# Mutational analysis of a minibinder against a DUF4174 protein

The target was a DUF4174 domain-containing protein from an unclassified Congregibacter.

Target sequence: MGIVGRFCAVDATLECLFESPHPVKKLLFSVLCAGLCMRALAQEPTMISDLRDLQWQHRILVLNEPHNPEALFERLSTNAAAFDERRLIWFVLHGGTVQTNYPETPGDELSTNIRSQLNAGLNEALLIGLDGGVKARGNRLDLEALYAMIDAMPMRRAEQRE

Starting binder sequence: NKGMSEEEMFEEFLEEFREFLKEKGMSEEMVDLFFKDMFEDDPEIEKVMRAFHRELRKIKNPGKYKRMFRRFAEMMLEGFKLWF

In silico complex, binder last:
């Protein structure tokens, strides 16, 4: 189903916009613009303290309290090229710490912020799209399925034609 | 009273939508990629945007215009969530 299927009743959709208050979806991700400005002003290496700083720059894979972290890290390491190709940054929350393939060091607040924002369960994996939305979640990480899901996104296909 | 064609006015409306996307945090490169394929990938999207543009043009109050534009733009972006 294409995007138009969600807008199939254009006139009715327009009337809803004008006649009923739609709640503005969650606080807009203005932090990325502010973060860019602050980085231009900063003298010191910055830390990553909030996943919202990655919005529109990266897709994100969050892995909360994995049952077998050693095996997971080996899988992530082995797949580094496939992740880089898809602008995919991973964050593993394990024993109160956060590990990542992002070049900035995790800040002290990152784990708390991720947990409050996503409310992930034990051993859960979440895929977060470029727009900051949760695109998939579950307790079984299937990297082949993950790549297929990302590669089906029109923006991913547009990136490959770049 | 204008001297602008309907097509020129629609192009200005699309420019407003590009600025909205940049305000959300999209880089200029990502906005360019998005717009390059948007109408070709689903031609009915252009119909929706043109229909909404025609309704927006009836609004003369600038504050109301801005609020309705943002509501539509947010709804459109939500409709594109499978793109990202």
């Amino acid at each position: 189903m294409g995007i138009v299927g969600r807008f199939c009743a254009v006139d009715a959709t327009l009337e809803c916009l004008f006649e009923s208050p739609h709640p503005v979806k969650k606080l807009l991700f203005s932090v990325l613009c502010a973060g860019l400005c602050m980085r231009a002003l900063a003298q010191e290496p910055t830390m990553i303290s909030d996943l919202r700083d990655l919005q529109w720059q990266h897709r994100i894979l969050v892995l909360n309290e994995p049952h077998n972290p050693e095996a997971l890290f080996e899988r992530l390491s082995t797949n580094a090229a496939a992740f880089d190709e898809r602008r995919l940054i991973w964050f593993v929350l394990h024993g109160g710490t956060v590990q990542t393939n992002y070049p900035e060091t995790p800040g002290d607040e990152l784990s708390t912020n991720i947990r409050s924002q996503l409310n992930a369960g034990l051993n859960e994996a979440l895929l977060i799209g470029l727009d900051g939305g949760v695109k998939a979640r579950g307790n079984r990480l299937d990297l082949e399925a993950l790549y297929a899901m990302i590669d089906a996104m029109p923006m991913r296909r547009a990136e490959q034609r770049e | 009273n204008k001297g602008m064609s309907e097509e020129e006015m629609f192009e200005e409306f699309l420019e407003e939508f590009r600025e909205f996307l940049k305000e959300k945090g999209m880089s200029e490169e990502m906005v360019d990629l998005f717009f390059k394929d948007m109408f070709e990938d689903d031609p009915e999207i252009e119909k929706v945007m043109r229909a909404f543009h025609r309704e927006l043009r009836k609004i003369k109050n600038p504050g109301k215009y801005k609020r309705m534009f943002r509501r539509f733009a947010e709804m459109m972006l939500e409709g594109f969530k499978l793109w990202f």

All structures and mutational effects described here were predicted by computation, not measured.

## 1. D37->A/L82->G

In the starting binder, D37 on helix 2 formed a salt bridge with target R161, and L82 on helix 4 grazed target M153 and P154. The double mutation was predicted to strengthen the interface greatly, and this mutant became the current lead. The binder shifted, with A37 lightly touching target M155, A158 and R161, and G82 grazing target K135, M153 and P154. Smaller residues may have allowed better seating, although neither mutation was tested alone.

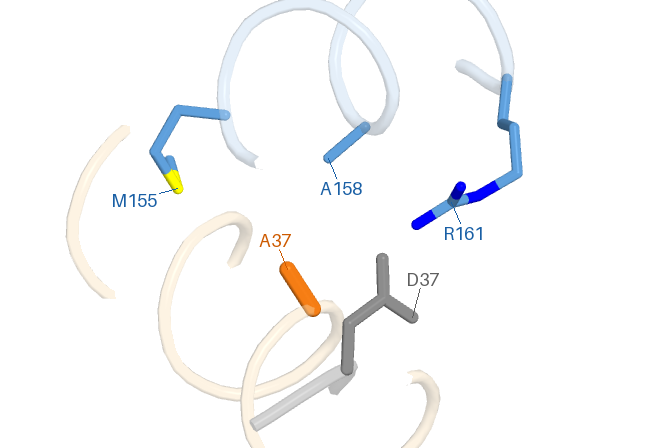
Binder D37->A, with the old side chain in gray, the new one in orange, and target M155, A158 and R161 in blue. Throughout, dashed lines are the polar contacts of just the one model drawn; the text follows the consensus of the predictions, so the two can differ.

## 2. M26->L/M30->Y

Binder loop residue M26 rested against target W56, and M30 on helix 2 against target L130. Replacing both loosened the predicted grip. L26 still met W56, while Y30 reached target W56, Q57, L130 and M155 and hydrogen-bonded to R87 and E159. Binder L77 lost its contact with W56, suggesting that the bulky ring gained its partners at the expense of neighboring packing.

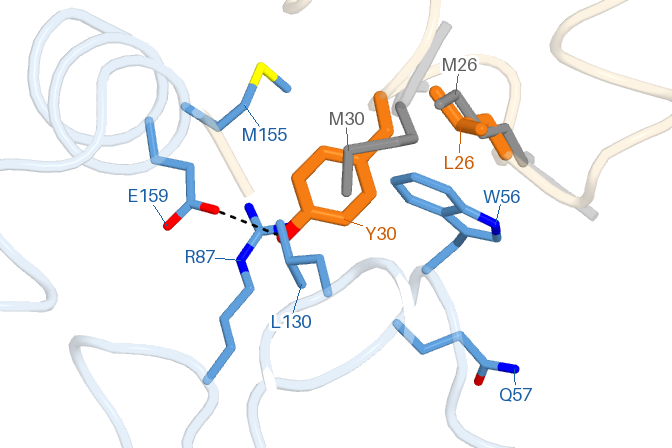
Binder M26->L/M30->Y with target W56, Q57, R87, L130, M155 and E159.

## 3. A37->Q

Binder A37 only brushed target M155, A158 and R161. The computed effect of glutamine was a decrease in binding. Q37 lay against target P154 and A158 and hydrogen-bonded to R161, while binder D41 switched its salt bridge from R161 to target R157. The longer polar side chain probably suited this close approach less well than a methyl group.

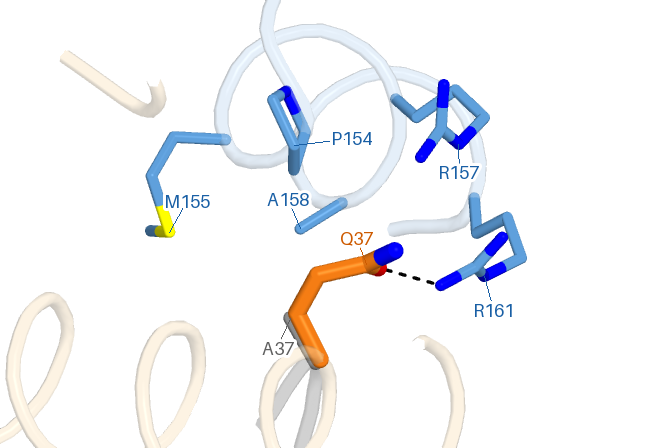
Binder A37->Q with target P154, M155, R157, A158 and R161.

## 4. W83->Y

On binder helix 4, W83 contacted target P154 and M155 and shared a backbone hydrogen bond with the latter. With tyrosine introduced, predicted affinity rose, and the mutation was carried forward. Y83 preserved these interactions, binder A37 settled onto P154 and M155, and binder D41 gained a salt bridge to target R157. The smaller ring may have let helix 2 fit more closely against the target helix.

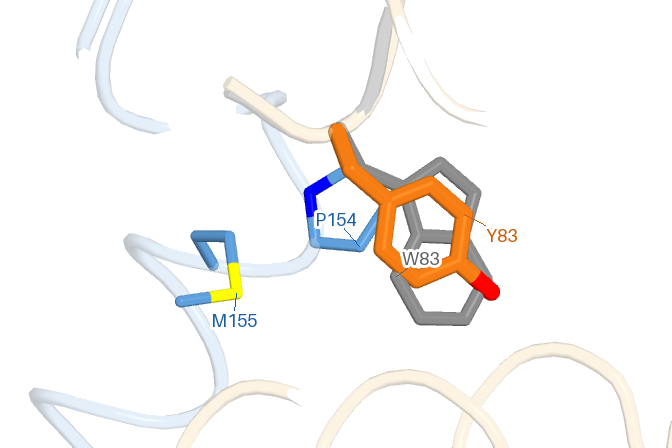
Binder W83->Y with target P154 and M155.

## 5. M30->L/L33->F

In the current lead, M30 touched target M155, and L33, a turn along helix 2, touched target A158, E159 and E162. Modelling indicated a much weaker interface for the mutant. L30 met target W56 and M155, and F33 kept the leucine's partners, but binder A37 lost M155. Branching at position 30 or bulk at 33 may have disturbed the seating of the helix.

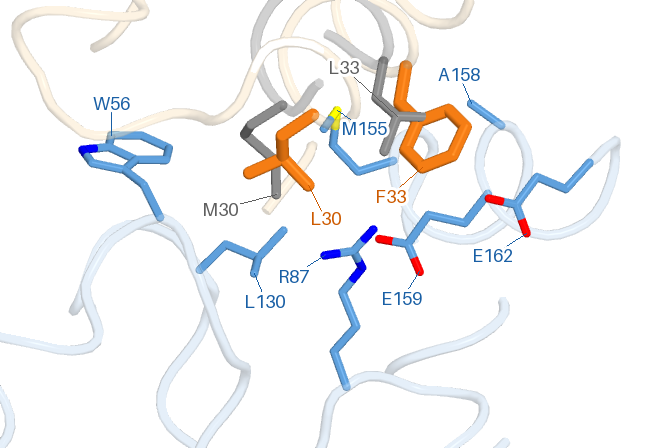
Binder M30->L/L33->F with target W56, R87, L130, M155, A158, E159 and E162.

## 6. G79->Q

G79 on binder helix 4 had no persistent target contact. Glutamine left the predicted grip about as it was and was not retained. Q79 also found no steady partner, consistent with a position that contributed little to the interface.

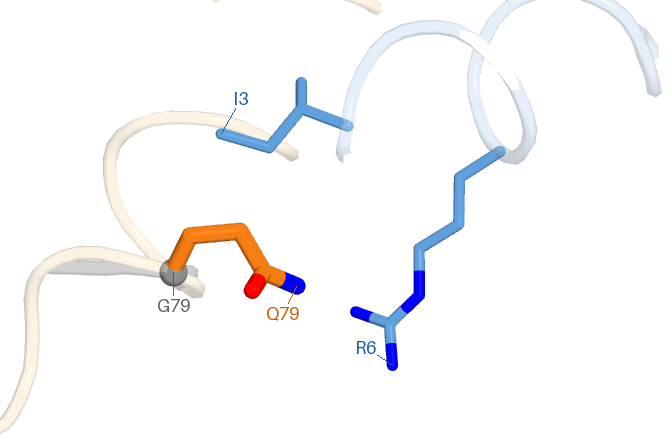
Binder G79->Q with target I3 and R6, the earlier binder superimposed on the new pose.

## 7. L77->Y

L77 on binder helix 4 lay against target W56. Computed binding showed essentially no change with tyrosine, and the current lead was kept. Y77 still touched W56. Binder L33 gained contact with target M155, and binder K81 formed a salt bridge with target D131. These gains may have been offset, since binder A37 lost M155, and binder E40 and D41 lost salt bridges to target R161 and R157, respectively.

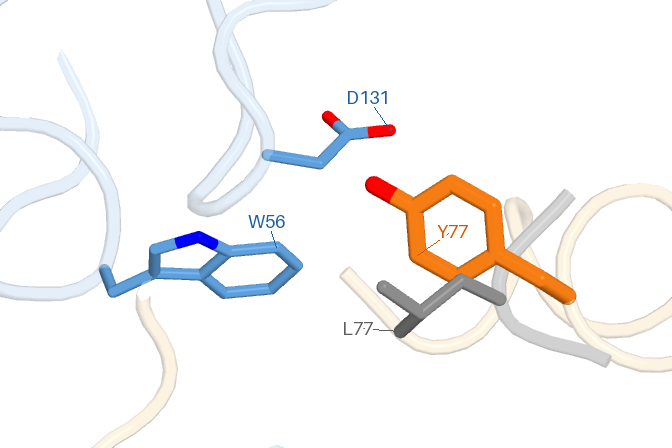
Binder L77->Y with target W56 and D131.

## 8. L77->F

The same binder leucine beside target W56 was next changed to phenylalanine. Predicted affinity held roughly steady, and leucine stayed in the current lead. F77 maintained the W56 contact, and the gains at binder L33 and K81 recurred without tyrosine's losses. Those added contacts thus seemed to be worth little, with W56 accepting aliphatic and aromatic partners alike here.

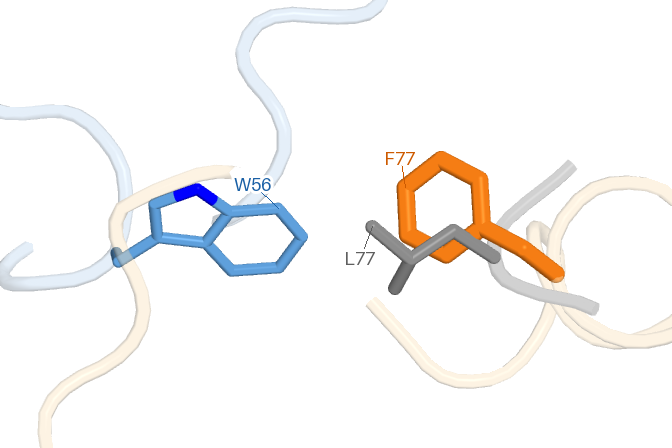
Binder L77->F with target W56.

## 9. E40->D/Y83->N

E40 on binder helix 2 lay along target R161 in a salt bridge, while binder Y83 engaged target P154 and M155. The two mutations were predicted to weaken the interface severely. D40 kept the salt bridge but not the packing. N83 touched only P154, losing both the packing and the backbone hydrogen bond with M155. Removal of the ring was a plausible cause, though the shorter acid may have contributed.

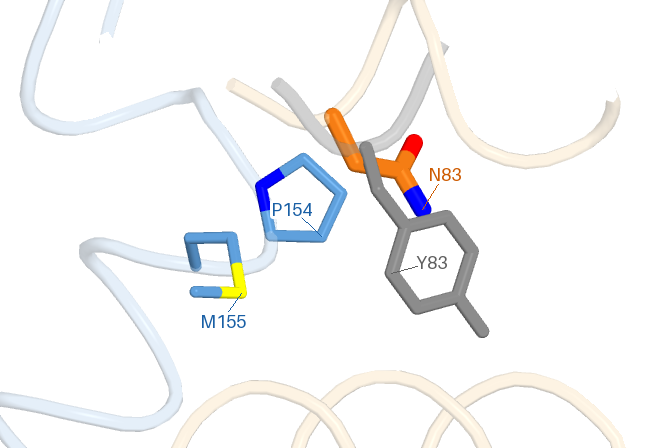
Binder Y83->N with target P154 and M155, the earlier binder superimposed on the new pose.

## 10. E29->S/A37->N

On binder helix 2, E29 formed a salt bridge with target R87, and A37 sat against target P154 and M155. Altering both loosened the modelled grip considerably. S29 had no stable partner. N37 instead met target A158 and hydrogen-bonded to R161, which lost its salt bridge to binder D41. Lost charge pairing, lost alanine packing or both could have been responsible.

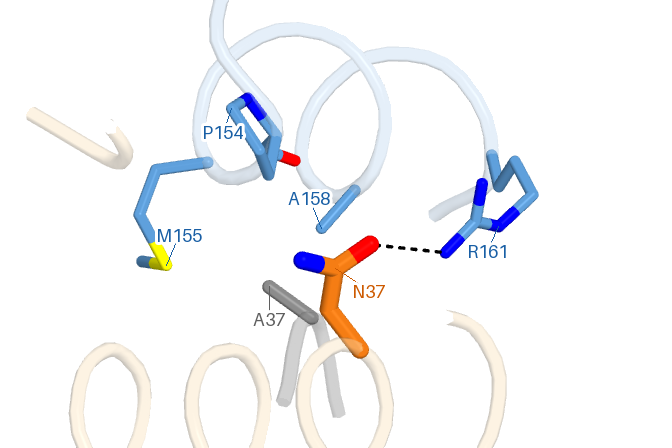
Binder A37->N with target P154, M155, A158 and R161.

## 11. E29->V/D41->V

Binder E29 paired with target R87, while D41 on helix 2 touched target P154 and paired with R157 and R161. The calculated result was a large decrease in binding. V29 made no lasting contact, and V41 retained only P154. Valine cannot balance an arginine's charge, so the missing salt bridges were the likely cause, although the two sites were not separated.

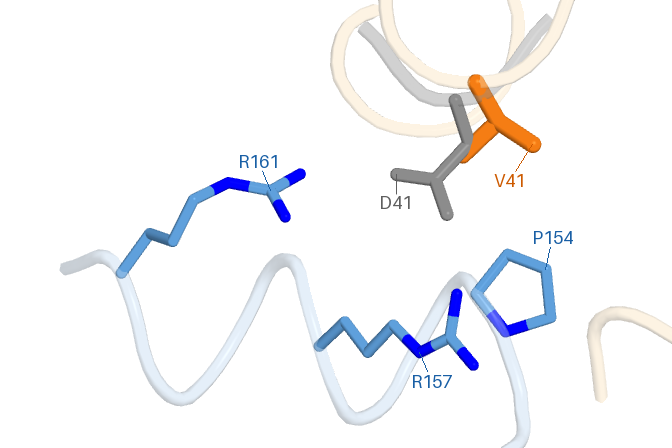
Binder D41->V with target P154, R157 and R161.

## 12. M30->W/G82->L

Binder M30 contacted target M155, and binder G82 skimmed target M153 and P154. With both enlarged, expected affinity fell sharply. W30 hydrogen-bonded to the backbone of target W56 and touched Q57, R87, L130, M155 and E159, while L82 remained marginal. The contacts alone did not explain the loss, though crowding at either site was possible.

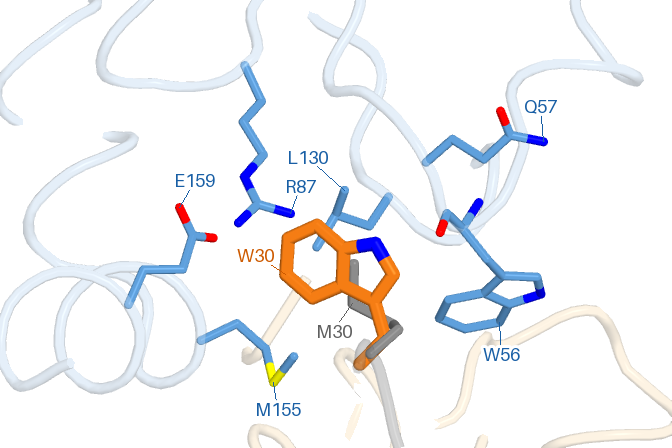
Binder M30->W with target W56, Q57, R87, L130, M155 and E159.

## 13. A37->D/G82->L

This mutant restored two starting residues, replacing binder A37, which rested on target P154 and M155, and binder G82, which grazed target M153 and P154. The predicted interface was far weaker. The binder could not be placed reliably, so no new contacts were assigned. The result supported the value of the small pair without showing which member mattered more.

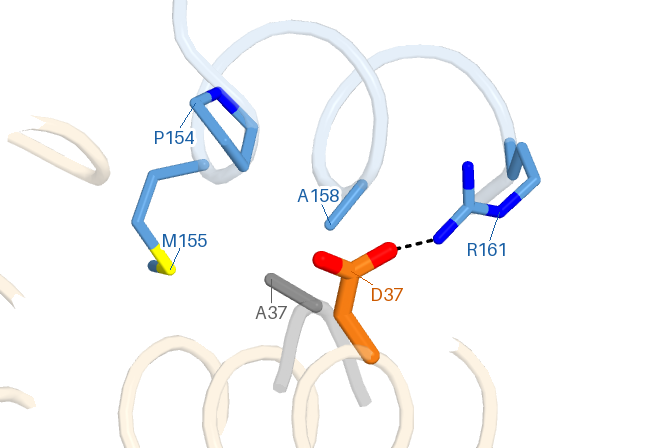
Binder A37->D with target P154, M155, A158 and R161.

## 14. K24->M/M30->L

K24 on binder helix 1 made a backbone hydrogen bond to target W56, and binder M30 touched target M155. Mutating both greatly loosened the predicted grip. The binding geometry was too uncertain to interpret. Leucine at position 30 was shared with mutant 5, making it a suspect, but it was never tested alone.

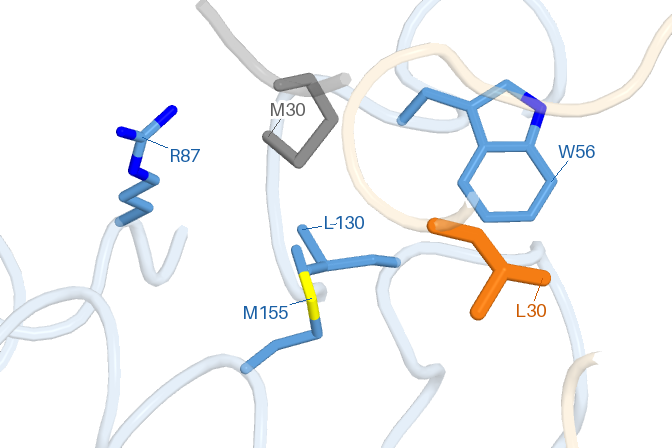
Binder M30->L with target W56, R87, L130 and M155, the mutant superimposed on the earlier design's pose.

## 15. L56->F/M75->F

Neither L56 on binder helix 3 nor M75 on helix 4 steadily contacted the target. Computed binding increased, and the mutant became the current lead. Neither phenylalanine made steady contact either, although binder L33 gained target M155. An indirect effect through the binder's own packing was possible, but the contacts did not establish it.

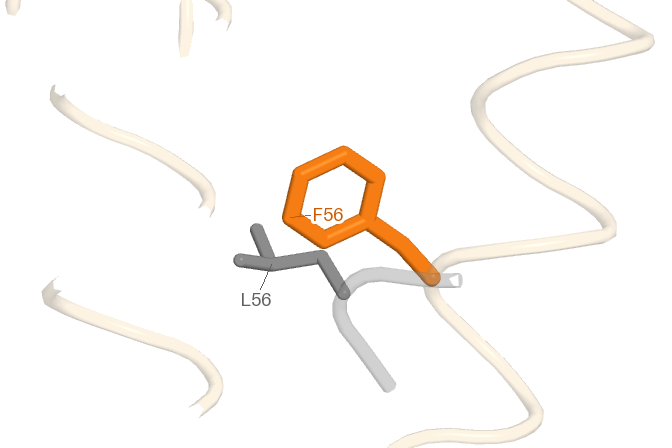
Binder L56->F, with no target residue near enough to be shown.

## Final design and target preferences

The best design was mutant 15, which carried D37->A/L56->F/M75->F/L82->G/W83->Y. It was predicted to bind far better than the starting binder, with a confidently modelled interface.

Final binder sequence: NKGMSEEEMFEEFLEEFREFLKEKGMSEEMVDLFFKAMFEDDPEIEKVMRAFHREFRKIKNPGKYKRMFRRFAEFMLEGFKGYF

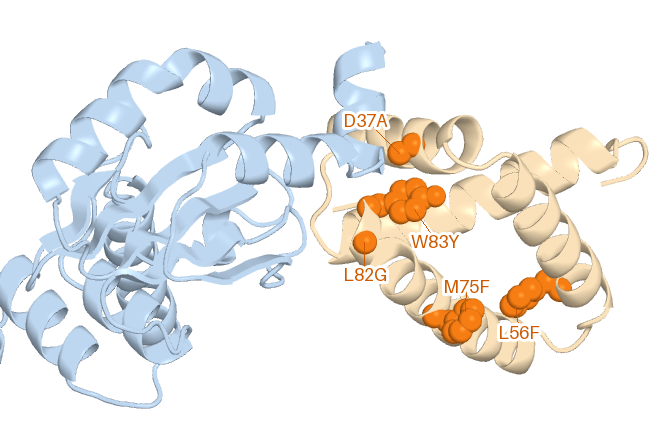
The final complex, with the target in pale blue, the binder in pale orange and the mutated side chains as orange spheres.

The predictions favored a nonpolar center, with binder L33, F34, A37 and Y83 covering the target helix around P154 and M155, and binder M26, M30 and F84 meeting target W56. Backbone hydrogen bonds linked binder K24, K81, Y83 and F84 to target W56, K135, M155 and L130, respectively. Complementary charges flanked this center: binder E29, E40 and D41 paired with target R87, R161 and R157, and binder K36 with target E162.

On the binder, the preferred residues were alanine at 37 together with glycine at 82, tyrosine over tryptophan at 83, and the phenylalanine pair at 56 and 75. Positions 77 and 79 tolerated the substitutions tried. The predictions argued against larger polar residues at 37 and, from double mutants only, against replacing M30, removing the acids at 29 and 41, or losing the ring at 83. Close fit appeared to matter more than additional contacts.